# Side-chain substitutions in a nanobody against Elongin-B

The target, the ubiquitin-like domain of rat Elongin-B: MDVFLMIRRHKTTIFTDAKESSTVFELKRIVEGILKRPPEEQRLYKDDQLLDDGKTLGECGFTSQTARPQAPATVGLAF

The starting nanobody: QVQLVESGGGMVQPGGSLRLSCAASGFTARILMSSWVRRAPGKGPEWVSTIISSNGRTKYADSVKGRFTISRDNAKNTLYLQMNSLKPEDTALYYCATLIYSSGRVSDHWGQGTQVTVSS

Predicted starting complex, target first:
Amino acid sequence: MDVFLMIRRHKTTIFTDAKESSTVFELKRIVEGILKRPPEEQRLYKDDQLLDDGKTLGECGFTSQTARPQAPATVGLAF
Amino acid sequence: QVQLVESGGGMVQPGGSLRLSCAASGFTARILMSSWVRRAPGKGPEWVSTIISSNGRTKYADSVKGRFTISRDNAKNTLYLQMNSLKPEDTALYYCATLIYSSGRVSDHWGQGTQVTVSS
């Protein structure tokens, strides 16, 4: 199942798709491909809660019902 | 101050094809993604397709997969929806919608819609 995410760090916003079954670490790889920073330098957040690399996006609360193309979910990003 | 204008709708028999266009103007901002959304009579909005600017990937609702193709012509600043093998259930008002990023803000912009009617 696809989820649609806005990955946001103040003056930067990335809109991307991902699988609900993919992990937070795999999402960090997507960010790496765009922003050129490795996963170990990234922190990802949902509602100010730090996301664990080994959790799936679905386990973090990102589902195809709540992260839709017209209403994407927000993922916070810090370095 | 983005303006989106859809065109290309009309009446077509089942099995026919149409190509919708969405021309964007007034742009000084970055497009994050563009979508087609449709609204059938008496129903709420249904997402149809999205093209994502960051990776160029296209996504489709299951009901249109294999029949519809979303694309974008950057030189004309125009979004397209090629609709093939049209069915009566594709009858709807079709909107283009765009998420735009400018100065730390994301805003959602919609056109007025173009009508597609599929009937004998």
């Amino acid at each position: 199942m696809d989820v649609f995410l806005m990955i946001r760090r103040h003056k930067t916003t990335i809109f991307t798709d991902a699988k609900e079954s993919s992990t937070v670490f795999e999402l960090k790889r997507i960010v790496e491909g765009i922003l050129k920073r490795p996963p170990e330098e990234q922190r990802l957040y949902k509602d100010d809660q730090l996301l664990d690399d080994g959790k799936t996006l679905g386990e973090c609360g990102f589902t195809s019902q709540t992260a839709r193309p017209q209403a994407p979910a927000t993922v916070g990003l810090a370095f | 101050q983005v303006q989106l204008v859809e065109s290309g709708g009309g009446m077509v028999q089942p099995g026919g094809s149409l190509r919708l266009s969405c021309a964007a103007s007034g742009f000084t901002a970055r497009i994050l993604m563009s979508s087609w959304v449709r609204r059938a009579p008496g129903k709420g909005p249904e997402w149809v397709s999205t093209i994502i600017s960051s990776n160029g990937r296209t996504k489709y609702a299951d009901s249109v997969k294999g029949r519809f193709t979303i694309s974008r012509d950057n030189a004309k600043n125009t979004l397209y929806l090629q609709m093939n093998s049209l069915k009566p259930e594709d009858t709807a008002l079709y909107y283009c919608a765009t998420l735009i990023y400018s100065s730390g803000r994301v805003s959602d912009h919609w056109g007025q819609g173009t009508q597609v009617t599929v009937s004998s």

The site lay mainly along the target's strands, with a hydrophobic patch formed by Phe4, Met6 and Phe15. Around it sat acidic Asp2 and Asp17, basic Arg8 and Lys11, and a loop carrying Pro69, Gln70 and Pro72. Numbering runs sequentially along each chain and follows no antibody scheme.

All structures and binding outcomes here were computed, and none has been measured.

## Y101L + S103G

With Y101L + S103G in CDR3, the variant ranked higher than the start. Tyr101 had rested against target Lys11 and Thr13 and hydrogen-bonded to the Lys11 backbone, whereas leucine kept only the Thr13 contact. Gly103 grazed Lys11, where serine had no steady partner. A smaller side chain or a more flexible loop may have helped, but their effects could not be separated. Both were carried forward.

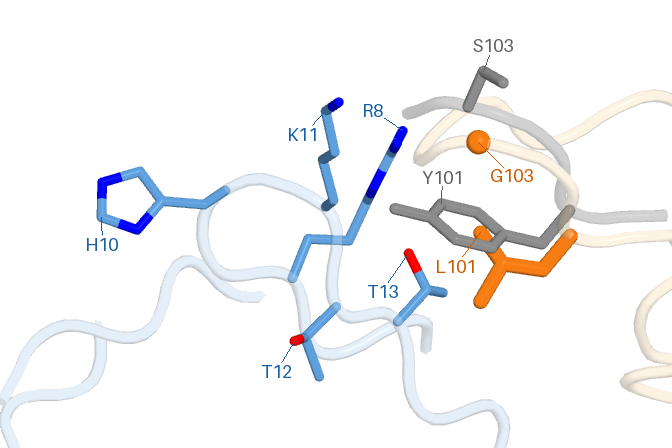
Y101L + S103G near target Arg8, Lys11 and Thr13, with old side chains in gray, new ones in orange and target residues in blue. The close-ups each come from a single predicted structure, whose polar contacts are dashed; some don't hold up in repeat predictions, and the text doesn't count them.

## L99Y + D108S

The CDR3 pair L99Y + D108S was predicted to bind far worse than the best design so far. Leu99 had nestled against target Phe15 and Pro72, while Asp108 just reached Gln70. The variant had no reliable pose, so crowding by the larger tyrosine is only a possible explanation.

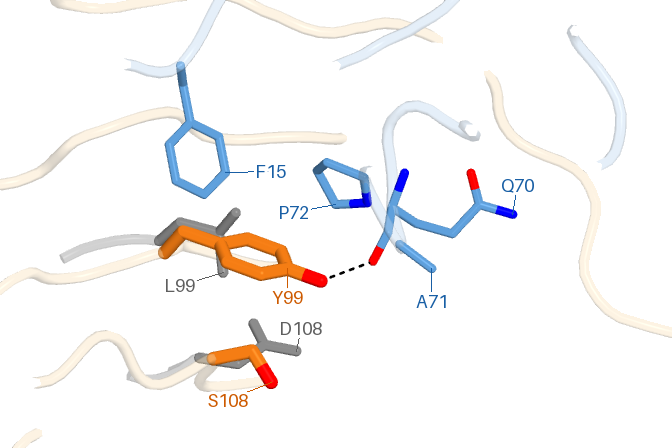
L99Y + D108S beside target Phe15, Gln70 and Pro72.

## L32V

L32V, in CDR1, ranked far lower. Leucine had only brushed target Thr13 and Phe15, and valine made no steady contact. The pose also shifted, separating binder Ile52, Asn55 and Leu101 from target Phe15, Asp17 and Thr13, respectively. This suggests that Leu32 helped position the binding loops in a way the shorter valine could not.

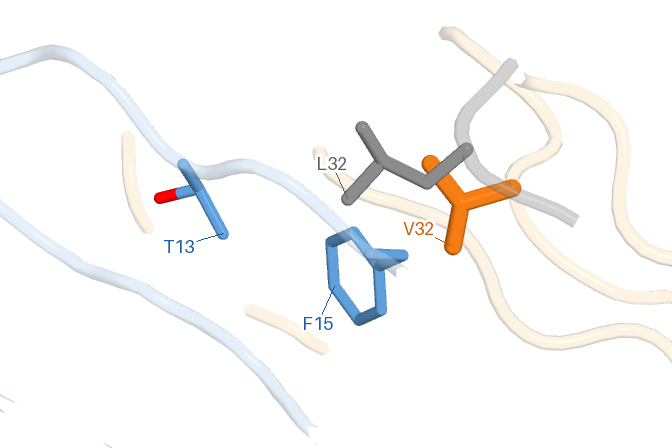
L32V beside target Thr13 and Phe15.

## K59S + V106T

K59S + V106T ranked about level with the best design so far and was not adopted. In CDR2, Lys59 had lain against target Phe4 and formed salt bridges with Asp2 and Asp17, all of which serine lost. In CDR3, Val106 had contacted target Met6 and Thr13, while threonine only skimmed target Ile30. The nanobody took a different pose, so the tie says little about whether the original pose could spare those contacts.

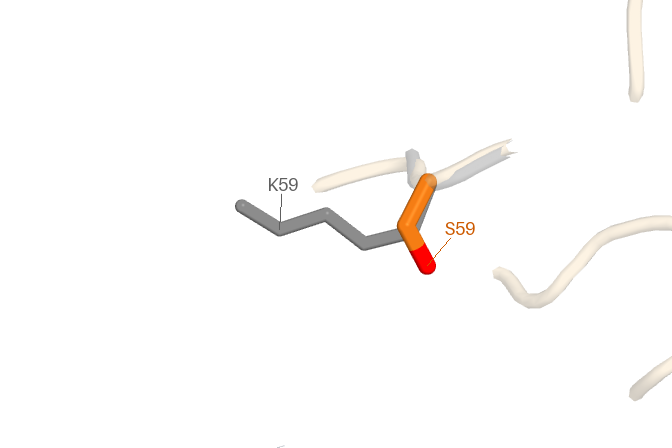
K59S with the old binder laid onto the new pose, and no target residue close enough to draw.

## K59S + G103D

By the model, K59S + G103D was much less likely to bind. Serine removed the charge that had paired with target Asp2 and Asp17, and aspartate replaced a flexible CDR3 glycine near target Lys11. An acid beside a lysine can look attractive, but no dependable structure emerged to show such a pairing.

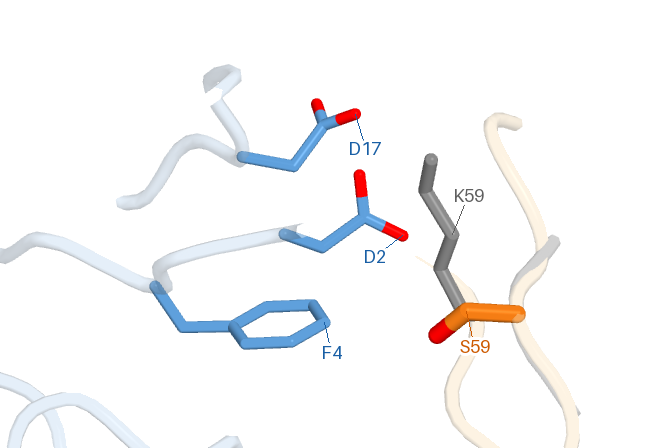
K59S laid onto the earlier pose, near target Asp2, Phe4 and Asp17.

## M33I

The CDR1 substitution M33I was inferior by the score. Isoleucine kept methionine's contacts with target Phe15 and Pro69 and added Gln70. Binder Ser35, Thr50 and Leu99 also gained packing against that target loop, while Ile52 lost target Phe4. The branched side chain may have favored the loop at the expense of the strands, so added contacts brought no advantage.

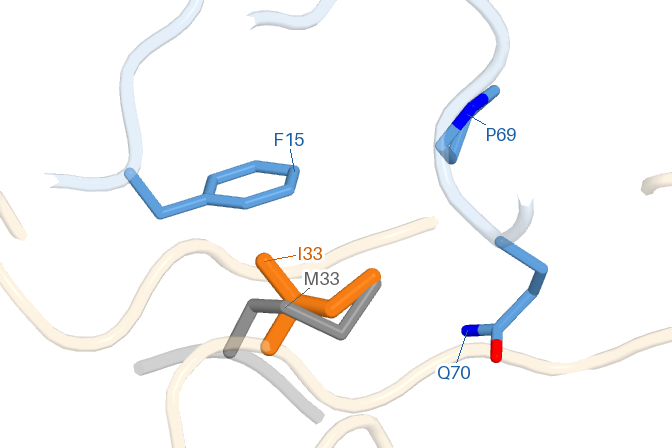
M33I beside target Phe15, Pro69 and Gln70.

## S35Y + S54T

S35Y + S54T was predicted to destabilize the complex greatly. Ser35 in CDR1 had hydrogen-bonded to target Gln70, and Ser54 in CDR2 to the backbone of target Phe15. Both replacements retained a hydroxyl but added bulk that may have spoiled those bonds. The variant could not be placed with confidence.

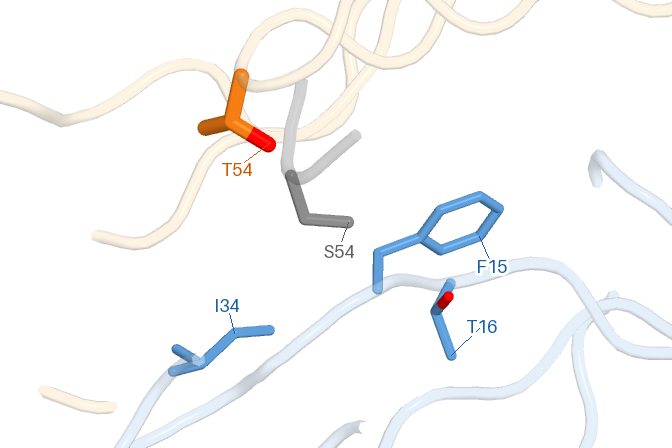
S54T overlaid on the earlier pose, with target Phe15, Thr16 and Ile34.

## M33H + R57M

The variant carrying M33H + R57M ranked far lower. Met33 had covered target Phe15 and Pro69, and Arg57 in CDR2 had formed a salt bridge with target Asp17. The new pose was uncertain, but either change could have hurt: histidine is a polar, rigid substitute for methionine, and methionine lacks arginine's charge.

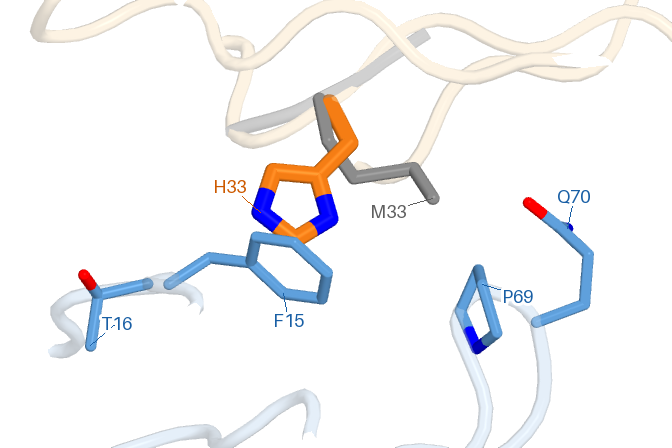
M33H laid onto the earlier pose, near target Phe15, Pro69 and Gln70.

## I52H + K59R

Together, the CDR2 substitutions I52H + K59R were far inferior by the score. Ile52 had pressed against target Phe4, Phe15 and Asp17, next to the Lys59 salt bridges. Histidine may have suited that aromatic patch poorly, or arginine may have presented its charge in an awkward geometry. No trustworthy pose distinguished the two.

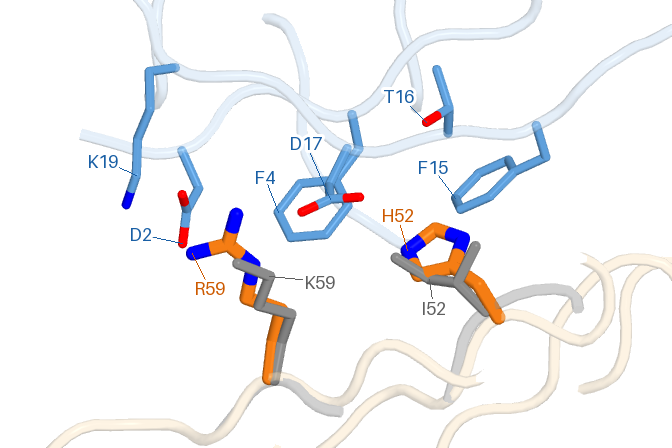
I52H + K59R on the earlier pose, with target Asp2, Phe4, Phe15 and Asp17.

## K59I + L101Q

K59I + L101Q was predicted to bind much worse. Isoleucine could not replace lysine's salt bridges to target Asp2 and Asp17, and glutamine put a polar amide where Leu101 had met target Thr13. Either mismatch might account for the result, though the new contacts remained unresolved.

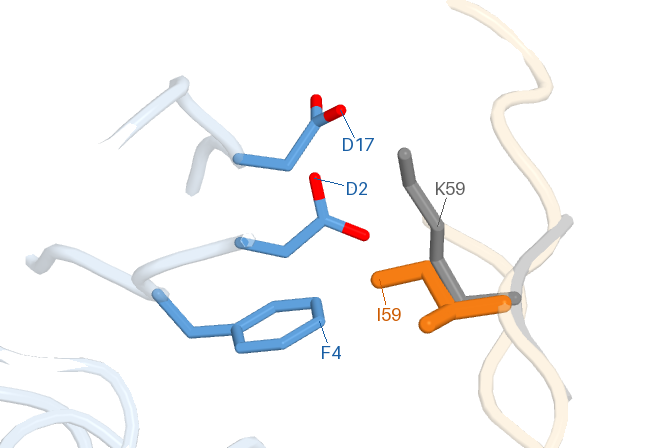
K59I overlaid on the earlier pose, beside target Asp2, Phe4 and Asp17.

## K59S + G104S

Combining K59S + G104S made binding far less likely, by the model, and left no credible pose. Besides removing the Lys59 charge, it altered CDR3 at Gly104, whose backbone had hydrogen-bonded to target Arg8. Glycine permits backbone angles that serine disfavors, and that bond may have depended on them.

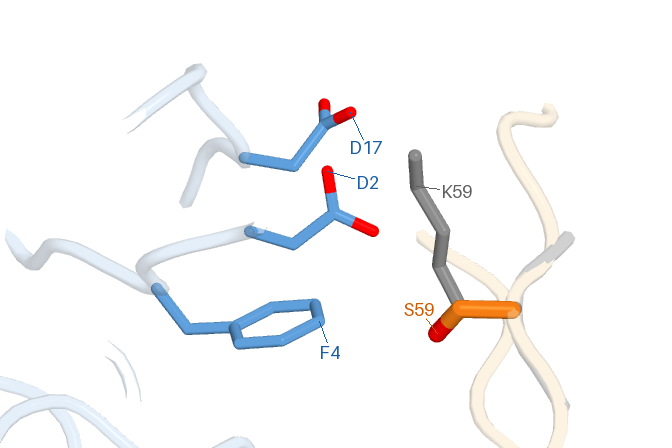
K59S on the earlier pose, facing target Asp2, Phe4 and Asp17.

## L99H + L101P

L99H + L101P was predicted to destabilize the complex severely. The two CDR3 leucines had supplied nonpolar contacts, Leu99 with target Phe15 and Pro72, and Leu101 with Thr13. Histidine's polarity and proline's backbone constraint are both plausible causes, but the predicted arrangement was too uncertain to interpret.

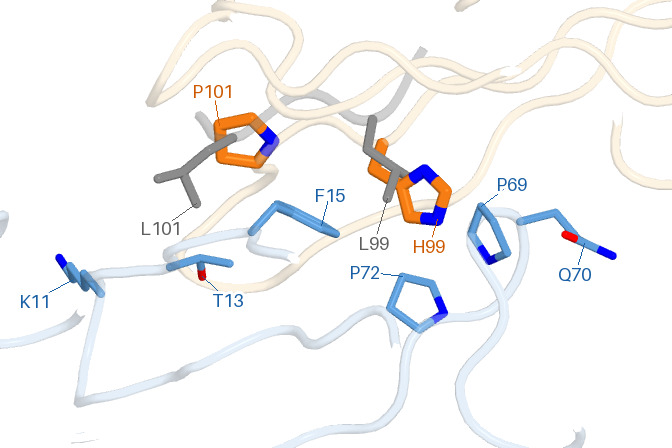
L99H + L101P near target Thr13, Phe15 and Pro72.

## K59S + D108T

K59S + D108T ranked far lower than the best design so far. It removed the lysine bridging target Asp2 and Asp17, along with an aspartate at the fringe of target Gln70. Unlike K59S + V106T, this variant found no convincing pose, suggesting that the cost of losing Lys59 depended on the accompanying substitution.

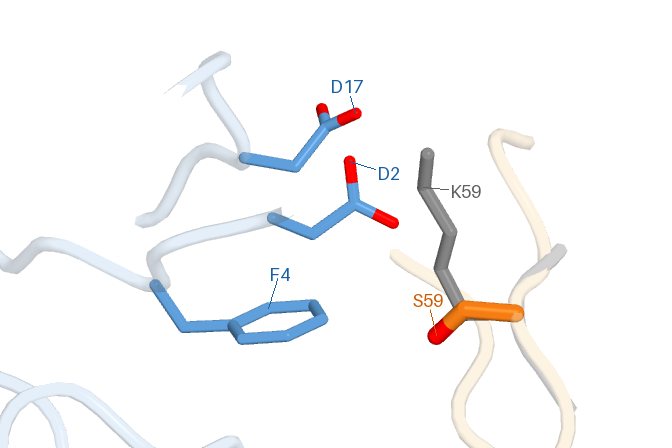
K59S superimposed on the earlier pose, with target Asp2, Phe4 and Asp17.

## R105D

R105D, in CDR3, was predicted to bind better and became the best design so far. Both arginine and aspartate made only glancing contact with target Arg8, so direct contacts did not explain the gain. Reversing the charge probably eased repulsion near that basic residue, even without a salt bridge.

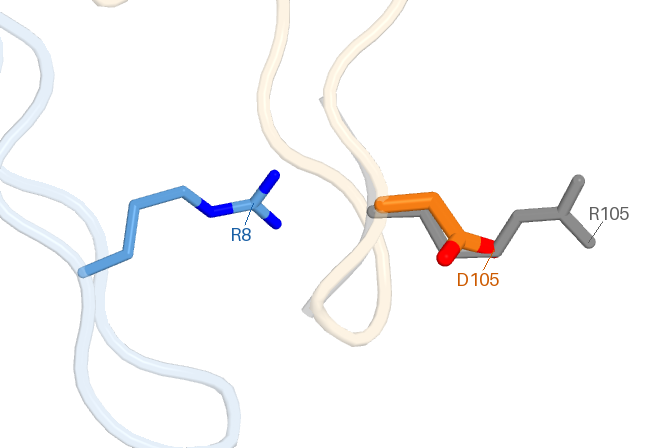
R105D beside target Arg8.

## A97V

A97V, at the base of CDR3, was far inferior by the score. Alanine had scarcely reached target Gln70, yet the valine variant had no reliable pose. Its two extra methyl groups may have crowded the interface or disturbed the nanobody's own loop.

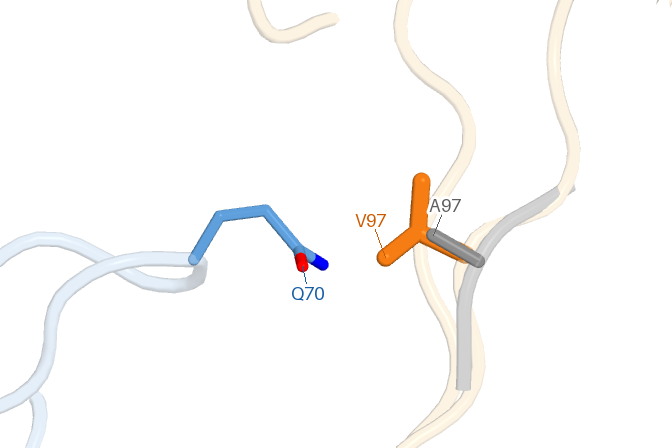
A97V laid onto the earlier pose, next to target Gln70.

## L99M + G103Q

L99M + G103Q was predicted to stabilize the complex, and both substitutions were carried forward. In the preceding design Leu99 had leaned on target Phe15, whereas methionine lay against Gln70 and Pro72. Gln103, like glycine, only brushed target Lys11. The flexible methionine may have fitted the target loop better, although neither change was tried alone.

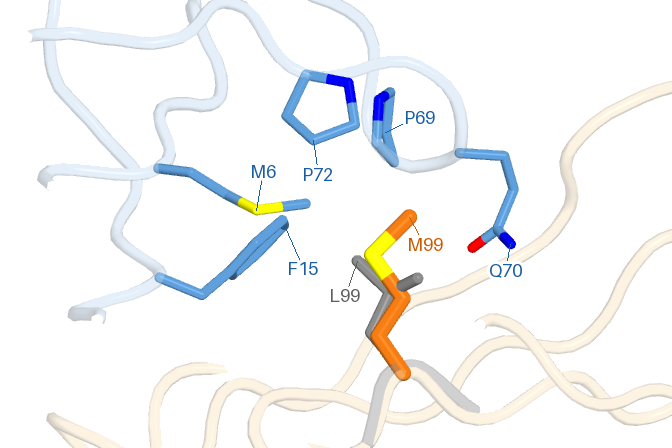
L99M among target Met6, Phe15, Gln70 and Pro72.

## L32D + D108P

With L32D + D108P, the nanobody was much less likely to bind, by the model. Asp32 packed against target Phe15, which leucine had only grazed, and Pro108 lost aspartate's faint contact with Gln70. Binder Met33 and Thr50 gained target Phe4 and Pro69, respectively, but Ser35 and Met99 both lost Gln70. Those losses, or a charge pressed against a hydrophobic ring, may have outweighed the gains.

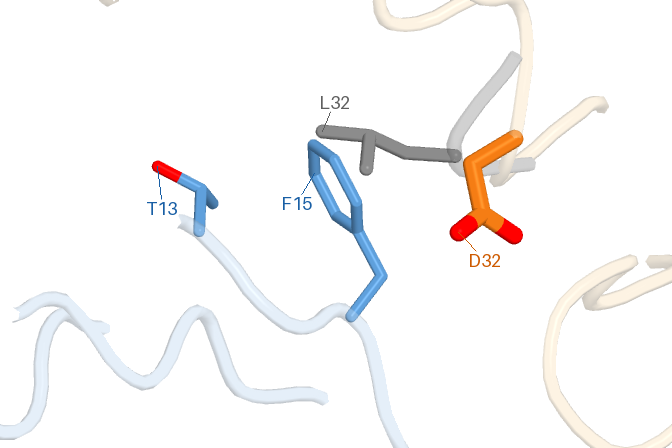
L32D beside target Thr13 and Phe15.

## I52H + M99L

I52H + M99L ranked far lower and gave no dependable pose. Ile52 had contacted target Phe15 and Asp17, and Met99 had contacted Gln70 and Pro72. Earlier designs had accommodated Leu99, while both His52 variants fared badly, making histidine the likelier cause.

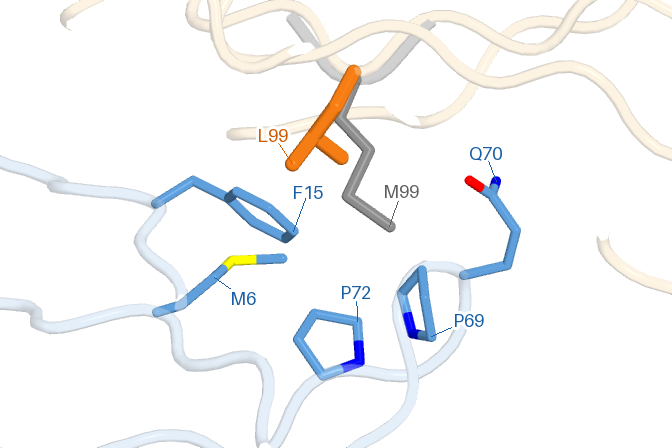
M99L on the earlier pose, near target Phe15, Gln70 and Pro72.

## The resulting design

The best design overall carried L99M + Y101L + S103Q + R105D, all in CDR3, and ranked far higher than the start, with a confidently predicted interface.

Its sequence: QVQLVESGGGMVQPGGSLRLSCAASGFTARILMSSWVRRAPGKGPEWVSTIISSNGRTKYADSVKGRFTISRDNAKNTLYLQMNSLKPEDTALYYCATMILSQGDVSDHWGQGTQVTVSS

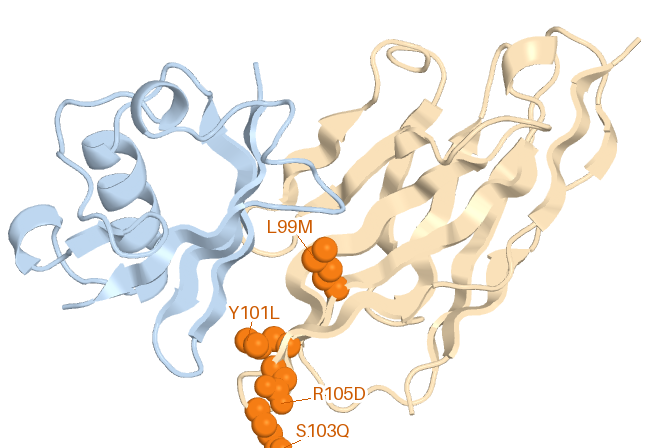
The whole final complex, with the target in pale blue, the binder in pale orange and side chains that differ from the start as orange spheres.

## What this target wants from a binder

The predictions favored nonpolar side chains over the middle of the site: binder Met33 and Ile52 on target Phe15, Met33 and Trp47 on Pro69, and Met99 along Gln70 and Pro72. Binder Leu101 and Val106 extended that cover to target Thr13 and Met6.

At the edges, they favored complementary charge. Binder Arg57 and Lys59 met the acidic patch of target Asp2 and Asp17, while aspartate outranked arginine at binder position 105, near target Arg8. Small residues supplied the hydrogen bonds: binder Ser35 to target Gln70, Ser54 to the Phe15 backbone, Asn55 to Asp17, and the Gly104 backbone to Arg8.

The clearest substitutions to avoid were L32V, M33I and A97V, each conservative in appearance and each unfavorable alone. Evidence from pairs, which is less certain, also argued against histidine at binder positions 33, 52 or 99, tyrosine at 99, enlarging the hydrogen-bonding serines or Gly104, and replacing Asp108. Lys59 was best retained, since the only variant that held its rank without it adopted a different pose.